# Side-chain choices in a minibinder for a VapC45 PIN-like domain

The starting design was a helical minibinder of 92 residues, set against a VapC45 PIN-like domain-containing protein from Actinomycetes.

Target sequence: MSIAPGRPRPRKTDLVVLVDRCLPPEVAYELTKMENFYGIALKDHYGDDIAQNLPDVTFLEEAGQRQWGVLTQNPRMWQVPAERDCIVANGTRVFSLDNPNANRTLKGMVLGRHLVRIRRRMRREDPCFWRLRLQDVRKELA

Starting binder: MKKKKKLLTEKEAQKKFMSFFTKSQAKERWKKYIKKGKSKKEIAKEIKKELRESLKMFSISVDDDDSDDDDEDENEMLTLTIEEIIQQLLKQ

Predicted structure:
């Protein structure tokens, strides 16, 4: 049981997205308000203590196995062999904000700009790693 | 009797994501300017300038899809969001 108590369950048509701890949990809550999305905050899924130090491969593996997308801010993840291999092996679909130095307003604009593309991509079950940039998406794995 | 959950359209969700991060940024900047002793009016002016500069950077973007109408709707939504935030800051 990975869903916080008192929250609605995902609907059959929902695309479930695990929101990494580097992003505010409210991102997951706002995703859940969207038609066809259901957001799970990493901290809610694993608990605050565990989530803080959880190795990335752990949630990448689980997300892939459950066919959840992953939303994060860790563009270097694709350059770490263990994490890259985990994504490919488990079919994980990862969407990462690309610029850690952007202010929060720009990050929100970038995320919002690409939501439709993310939804469209999540209809495919094969793995991906997208870097969400201000003007476009850099697809390390399409 | 079960509650019915109101679902957001994609456009409404986009606005809420953008609004959430924009409000978070504005609140953080507000705290910094208050510590510097600036008046509410000066702070609102500075934050508005910062947010509009971010919108300008975002609006310059050109990608592989030239959806002109979508870009204008996005800019209008963000402009209204900024105005709402400035009004809220001035009321506090």
């Amino acid at each position: 049981m990975s869903i916080a108590p008192g929250r609605p369950r995902p609907r059959k048509t929902d695309l479930v997205v695990l929101v990494d701890r580097c992003l505010p949990p409210e991102v997951a809550y706002e995703l859940t308000k969207m038609e066809n999305f259901y957001g799970i905050a990493l901290k809610d899924h694993y608990g605050d203590d565990i989530a803080q130090n959880l190795p990335d491969v752990t949630f990448l593996e689980e997300a892939g196995q459950r066919q959840w997308g992953v939303l994060t801010q860790n563009p270097r993840m694709w350059q770490v062999p263990a994490e890259r291999d985990c994504i490919v092996a488990n079919g994980t679909r990862v969407f990462s904000l690309d610029n850690p130095n952007a202010n929060r307003t720009l990050k929100g604009m970038v995320l919002g700009r690409h939501l439709v593309r993310i939804r469209r991509r999540m209809r495919r079950e094969d793995p991906c790693f997208w870097r969400l940039r201000l003007q476009d998406v850099r697809k390390e794995l399409a | 009797m079960k509650k019915k959950k109101k679902l957001l359209t994609e456009k409404e969700a986009q606005k809420k994501f953008m609004s959430f991060f924009t409000k978070s940024q504005a609140k953080e900047r507000w705290k910094k300017y208050i510590k510097k002793g600036k008046s509410k009016k000066e702070i609102a002016k500075e934050i508005k300038k910062e947010l509009r500069e971010s919108l300008k950077m975002f609006s310059i973007s050109v990608d592989d899809d030239d959806s002109d109408d979508d870009d204008e709707d996005e800019n209008e939504m963000l402009t209204l969001t900024i105005e709402e935030i400035i009004q809220q800051l001035l009321k506090q």

The binder's first helix lay along two helical stretches of the target, roughly E26–K33 and R104–R119. Its second helix met the target around N103–R113, and its third reached M109 and R113. All structures and binding changes described here came from computation, not experiment.

Each candidate was compared with the parent sequence, the best design up to that point. Substitutions always refer to the binder.

## 1. F20Q + F21W

In the first helix, F20 rested against target E26, and F21 against target V27, R104 and G108. Substituting both was predicted to strengthen binding greatly.

W21 kept those neighbours, added target P24, E26, E30 and T105, and hydrogen-bonded to the backbone of R104 and T105. Q20 only grazed the target. Tryptophan's larger ring and NH donor probably suited this site, although its effect was not isolated. This candidate became the parent sequence.

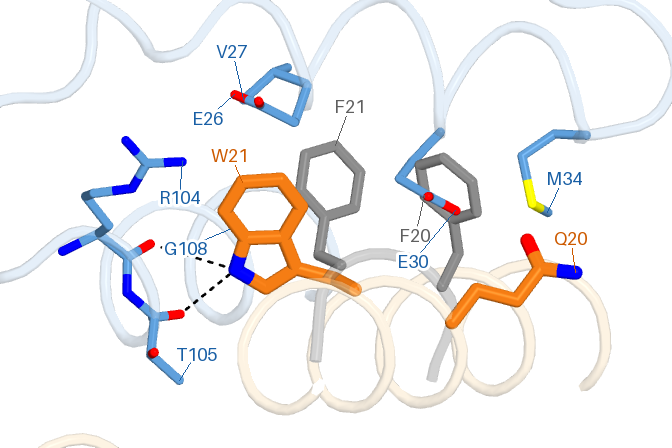
F21W and F20Q near target E26, V27, E30, M34, R104, T105 and G108, with the old binder overlaid on the new pose (old side chains gray, new orange, target blue). The close-ups each come from a single predicted structure, whose polar contacts are dashed; a bond that most other predictions lack is treated as absent in the text.

## 2. F17M + S54H

F17 sat among target E30, L31, M34, L111, G112 and L115. On the second helix, S54 hydrogen-bonded to target N103 and touched T105. The candidate ranked far worse.

It could not be placed reliably on the target. Flexible methionine may have filled the largely hydrophobic site less well than a ring, or histidine may have crowded serine's spot.

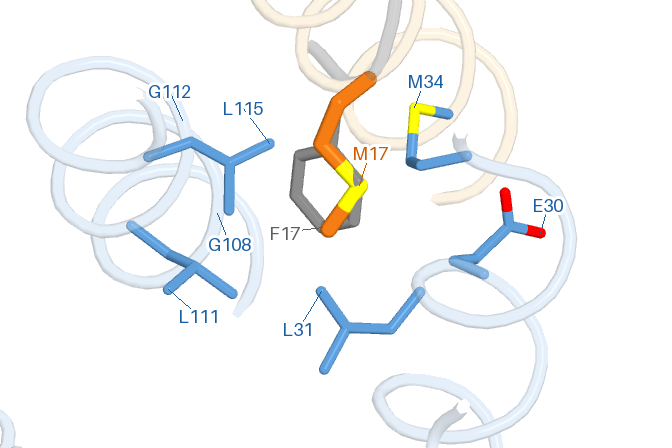
F17M among target L31, M34, L111 and L115.

## 3. Q14R + L51K

Q14 hydrogen-bonded to the backbone of target G112 and R113 and leaned on V116, while L51 only brushed target T105. The predicted effect was strongly negative.

No dependable pose emerged, so contacts could not explain the result. Adding positive charge near an arginine-rich surface was one possible cause, but neither substitution could be singled out.

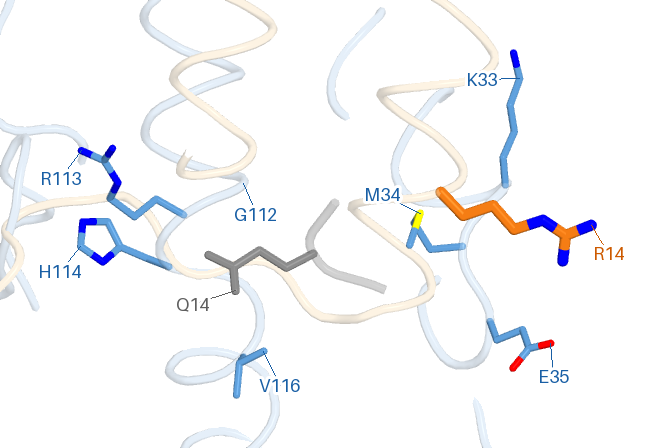
Q14R overlaid on the earlier pose, near target G112, R113 and V116.

## 4. L7K + F58N

L7 had no lasting contact with the target, whereas F58, on the second helix, covered target L106, M109, V110 and R113. The pair was expected to reduce affinity sharply.

N58 retained only M109, and K7 came near the positive target R123. Both a small polar group on a greasy patch and the added repulsion could have contributed.

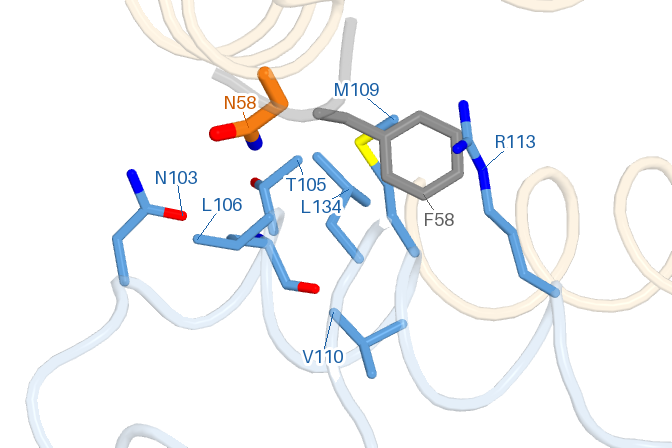
F58N beside target L106, M109, V110 and R113.

## 5. S24K + Q25H

S24 touched target E30, and Q25 hydrogen-bonded to target R104 while resting on T105. This candidate ranked well below the parent sequence.

K24 lay against target E26 and E30 without forming a salt bridge. H25 touched R104 but made no hydrogen bond, and binder W21 lost its bond to the T105 backbone. Disruption of this polar network was a plausible cause.

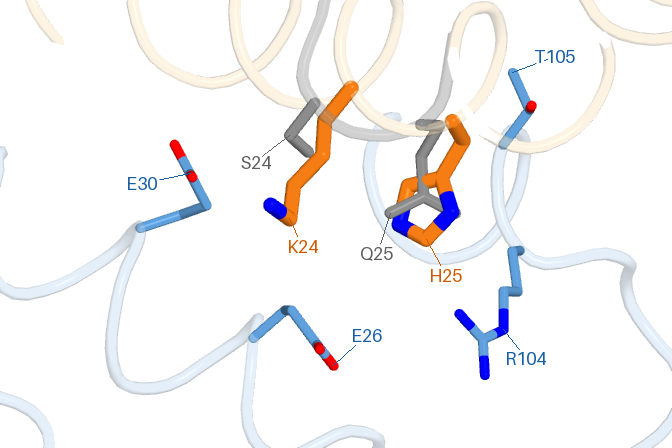
Q25H and S24K with target E26, E30, R104 and T105.

## 6. F17L + E28M

F17 occupied the site lined by target L31, M34, L111 and L115. E28 formed a salt bridge with target R104, though it also lay near the like-charged E26. Binding was predicted to weaken greatly.

The model gave no trustworthy placement. Leucine preserved hydrophobicity but perhaps not the shape needed at position 17; the loss of E28's charge remained another possibility.

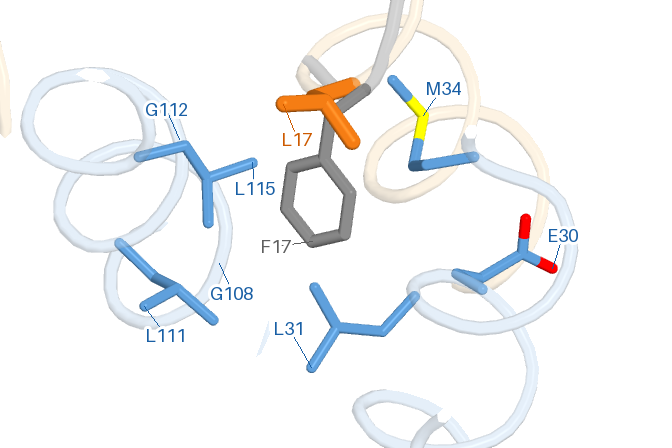
F17L overlaid on the earlier pose, among target L31, M34, L111 and L115.

## 7. L8M + E10Q

L8 made no consistent target contact, while E10 touched target V116 and formed salt bridges with R119 and R120. The predicted effect was neutral.

M8 also stayed clear of the target. Q10 still touched V116 and hydrogen-bonded to R120, suggesting that an uncharged polar group could serve here. The parent sequence was retained.

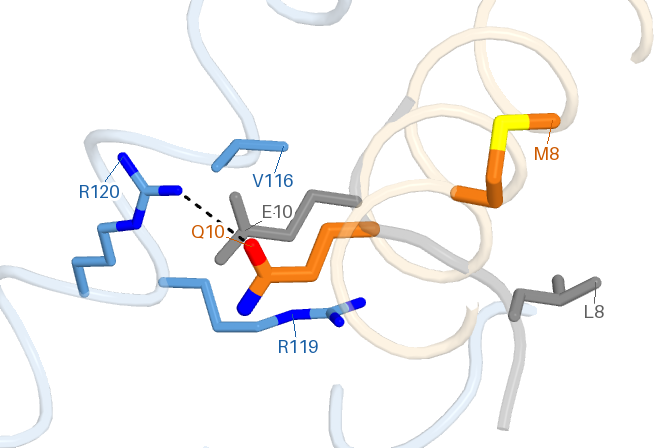
E10Q and L8M, with target V116, R119 and R120.

## 8. K16R + F58W

K16 lay against target M34, and F58 against target L106, M109, V110 and R113. A large drop in affinity was expected for this candidate.

R16 kept the M34 contact. W58 held M109 and R113 and reached target L134, but lost L106 and V110. The bigger ring probably fitted this patch poorly, though a cost from K16R could not be excluded.

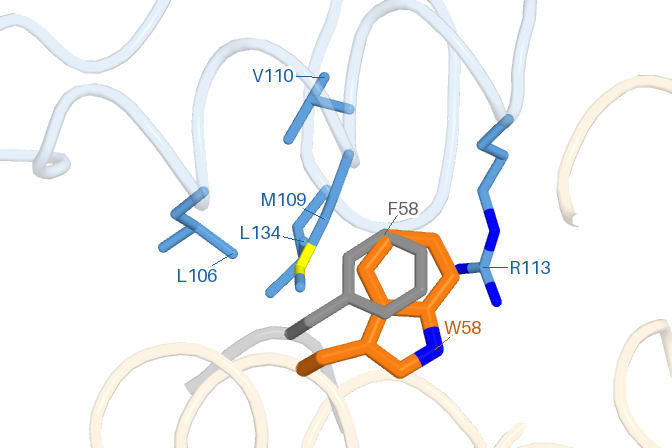
F58W near target L106, M109, V110, R113 and L134.

## 9. F17I + F58D

Both phenylalanines covered hydrophobic parts of the target, F17 around L31 and L115, and F58 around M109 and V110. Their joint replacement ranked far worse.

The binding pose became uncertain. Branched isoleucine may have been a poor match for the first site, and charged aspartate would be costly to bury in the second.

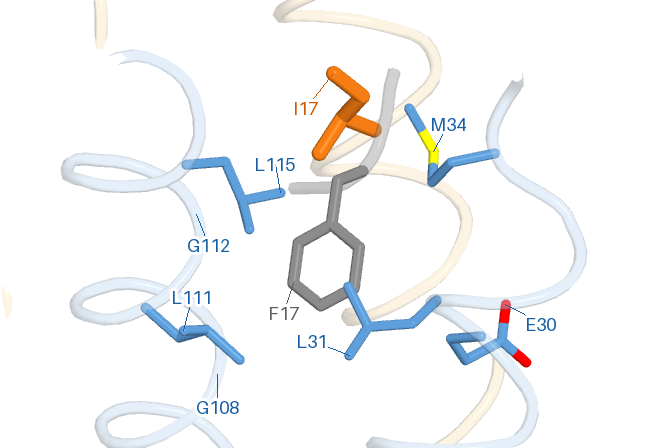
F17I overlaid on the earlier pose, near target L31, M34, L111 and L115.

## 10. A13E + S24R

On the first helix, A13 made only glancing contact with target M34, and S24 touched target E30. These substitutions were expected to enhance affinity.

E13 formed a salt bridge with target R119. R24 lay along target E26 and E30 and formed a salt bridge with E30, despite the nearby positive K33. Complementary charges likely helped, with the credit undivided; lysine at 24 had made no such bridge in candidate 5. This became the new parent sequence.

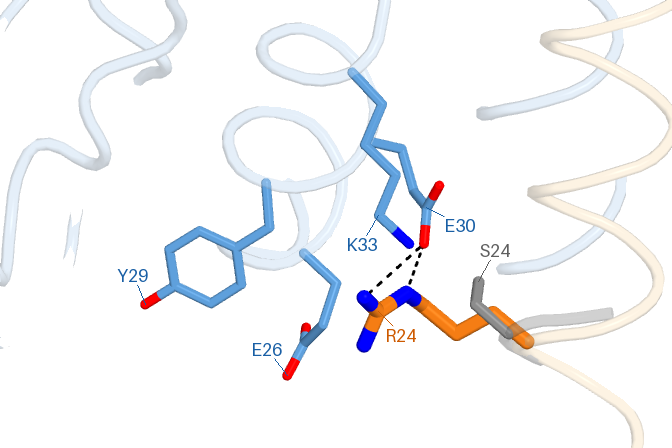
S24R beside target E26, Y29, E30 and K33.

## 11. E28M + S61G

E28 still paired with target R104 close to E26, and S61, in a loop, skimmed target Q135. The ranking was essentially unchanged, and the parent sequence stayed.

M28 and G61 both made only faint contact. Losing an attraction to R104 may have been offset by removing repulsion from E26. In hindsight, F17L looked the likelier cause of the drop in candidate 6.

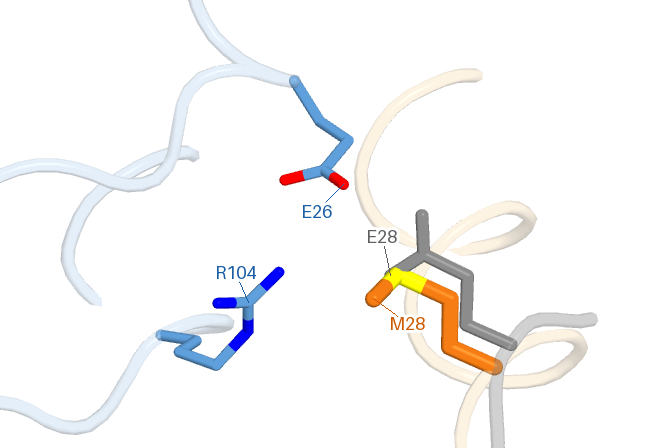
E28M near target E26 and R104.

## 12. Q20E + F58V

Q20 now hydrogen-bonded to target E30, while F58 spanned target L106, M109, V110 and R113. Predicted binding held about steady, so neither substitution was adopted.

E20 placed a negative charge near E30, with no evident net penalty. V58 kept M109 and V110. Because the asparagine and tryptophan variants had both lost V110, hydrophobic contact there may have mattered more than aromaticity.

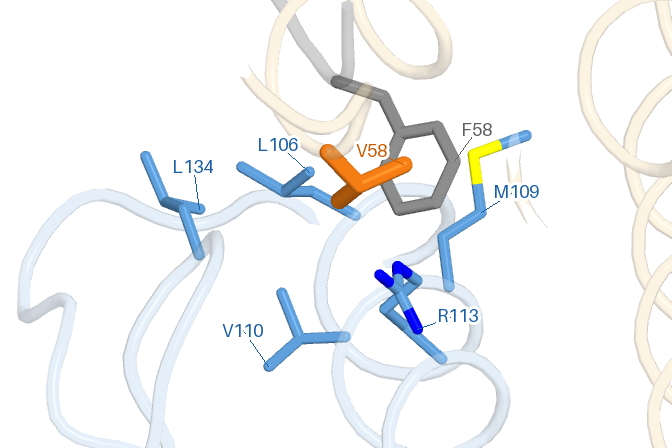
F58V beside target L106, M109, V110 and R113.

## 13. Q14K + E28M

Q14 bonded to the backbone of target G112 and R113, and E28 bridged to target R104. The candidate ranked level with the parent sequence, which was kept.

K14 and M28 both made little contact, so the original interactions appeared dispensable. Positive charge at 14 was therefore unlikely to explain candidate 3 alone, leaving arginine's shape or L51K as possible causes.

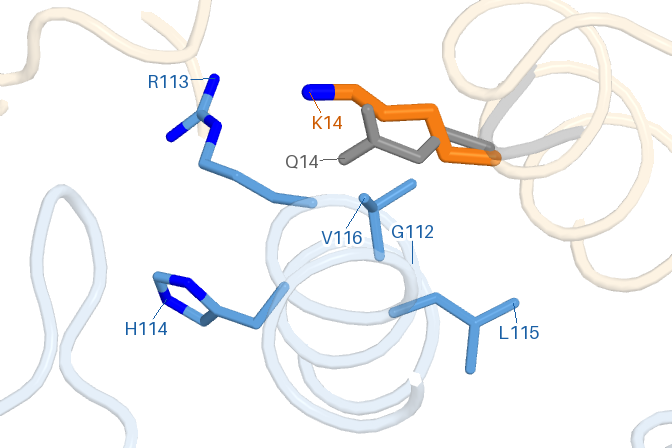
Q14K near target G112, R113 and V116.

## 14. K6H + Q25L

K6 sat near the like-charged target R123. Q25 hydrogen-bonded to target R104 and lay against both it and T105. The predicted effect was negative.

H6 had no persistent contact. L25 kept both neighbours but could not form the hydrogen bond. The histidine variant had also lacked that bond, suggesting it was useful, although both came with a second substitution.

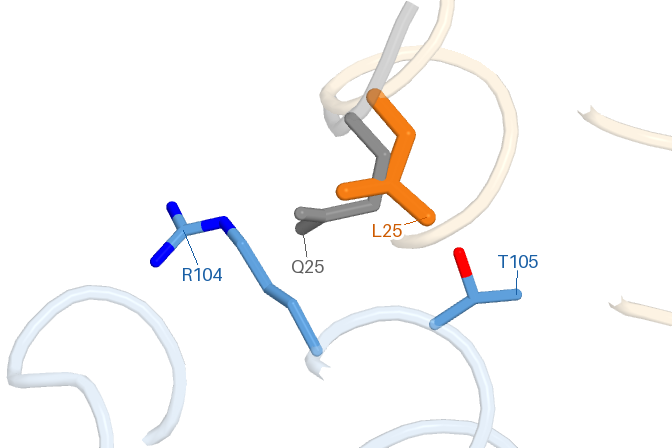
Q25L with target R104 and T105.

## 15. W21E + F58V

W21 lay between target P24–E30 and R104–G108, hydrogen-bonding to the backbone, and F58 covered the patch around target M109. The pair was predicted to weaken binding severely.

No reliable complex was obtained. Since F58V had been tolerated in candidate 12, W21E was the likely cause: it removed the large ring and brought negative charge toward target E26 and E30.

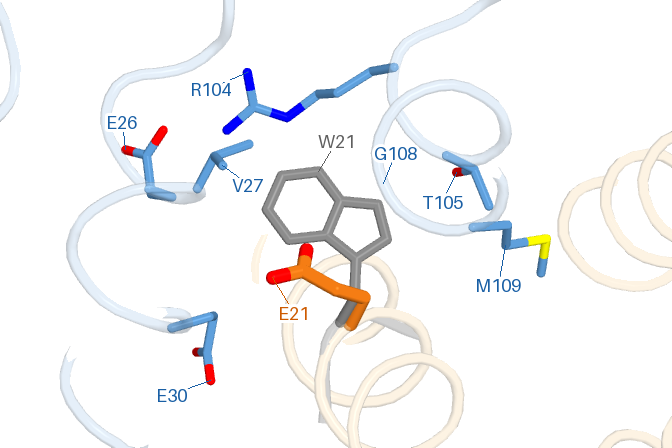
W21E overlaid on the earlier pose, near target E26, V27, E30, R104 and T105.

## 16. E13D + R24D

E13 formed a salt bridge with target R119, and R24 with target E30. With aspartate at both positions, the candidate ranked worse.

D13 kept its bridge, touched target M34 and hydrogen-bonded to the backbone of E35. D24 instead faced E30 with a like charge, making that reversal the more plausible source of the loss.

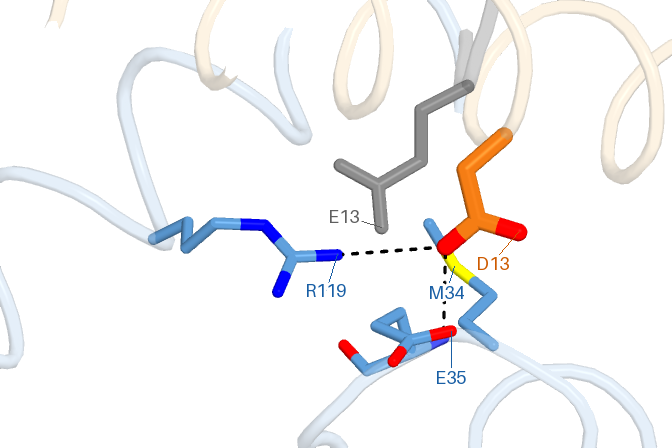
E13D near target M34, E35 and R119.

## What this target wants from a binder

The best design was candidate 10, carrying A13E + F20Q + F21W + S24R. It ranked far better than the starting design, and its interface was predicted with confidence.

Final binder: MKKKKKLLTEKEEQKKFMSQWTKRQAKERWKKYIKKGKSKKEIAKEIKKELRESLKMFSISVDDDDSDDDDEDENEMLTLTIEEIIQQLLKQ

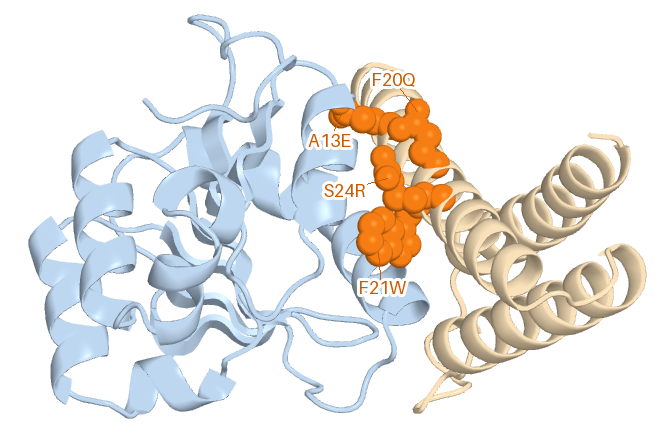
The final complex, with the target pale blue, the binder pale orange and the side chains changed from the start as orange spheres.

Substitutions were always paired, so preferences at single positions were inferences. The predictions favored two aromatic anchors on the binder's first helix: phenylalanine at 17, against target L31, M34 and L115, and tryptophan at 21, between target V27 and the R104–T105 backbone. Binder position 58 appeared to need a hydrophobic side chain that reached target M109 and V110, either phenylalanine or valine.

Around this core, the predictions favored an acid at binder position 13 facing target R119, arginine at 24 facing target E30, and glutamine at 25 bonding to target R104. Binder positions 8, 10, 20, 28 and 61 tolerated the alternatives tried, and 14 accepted lysine.

The predictions argued against nonaromatic side chains at 17, acids at 21 or 24, replacing glutamine at 25, and polar or oversized side chains at 58.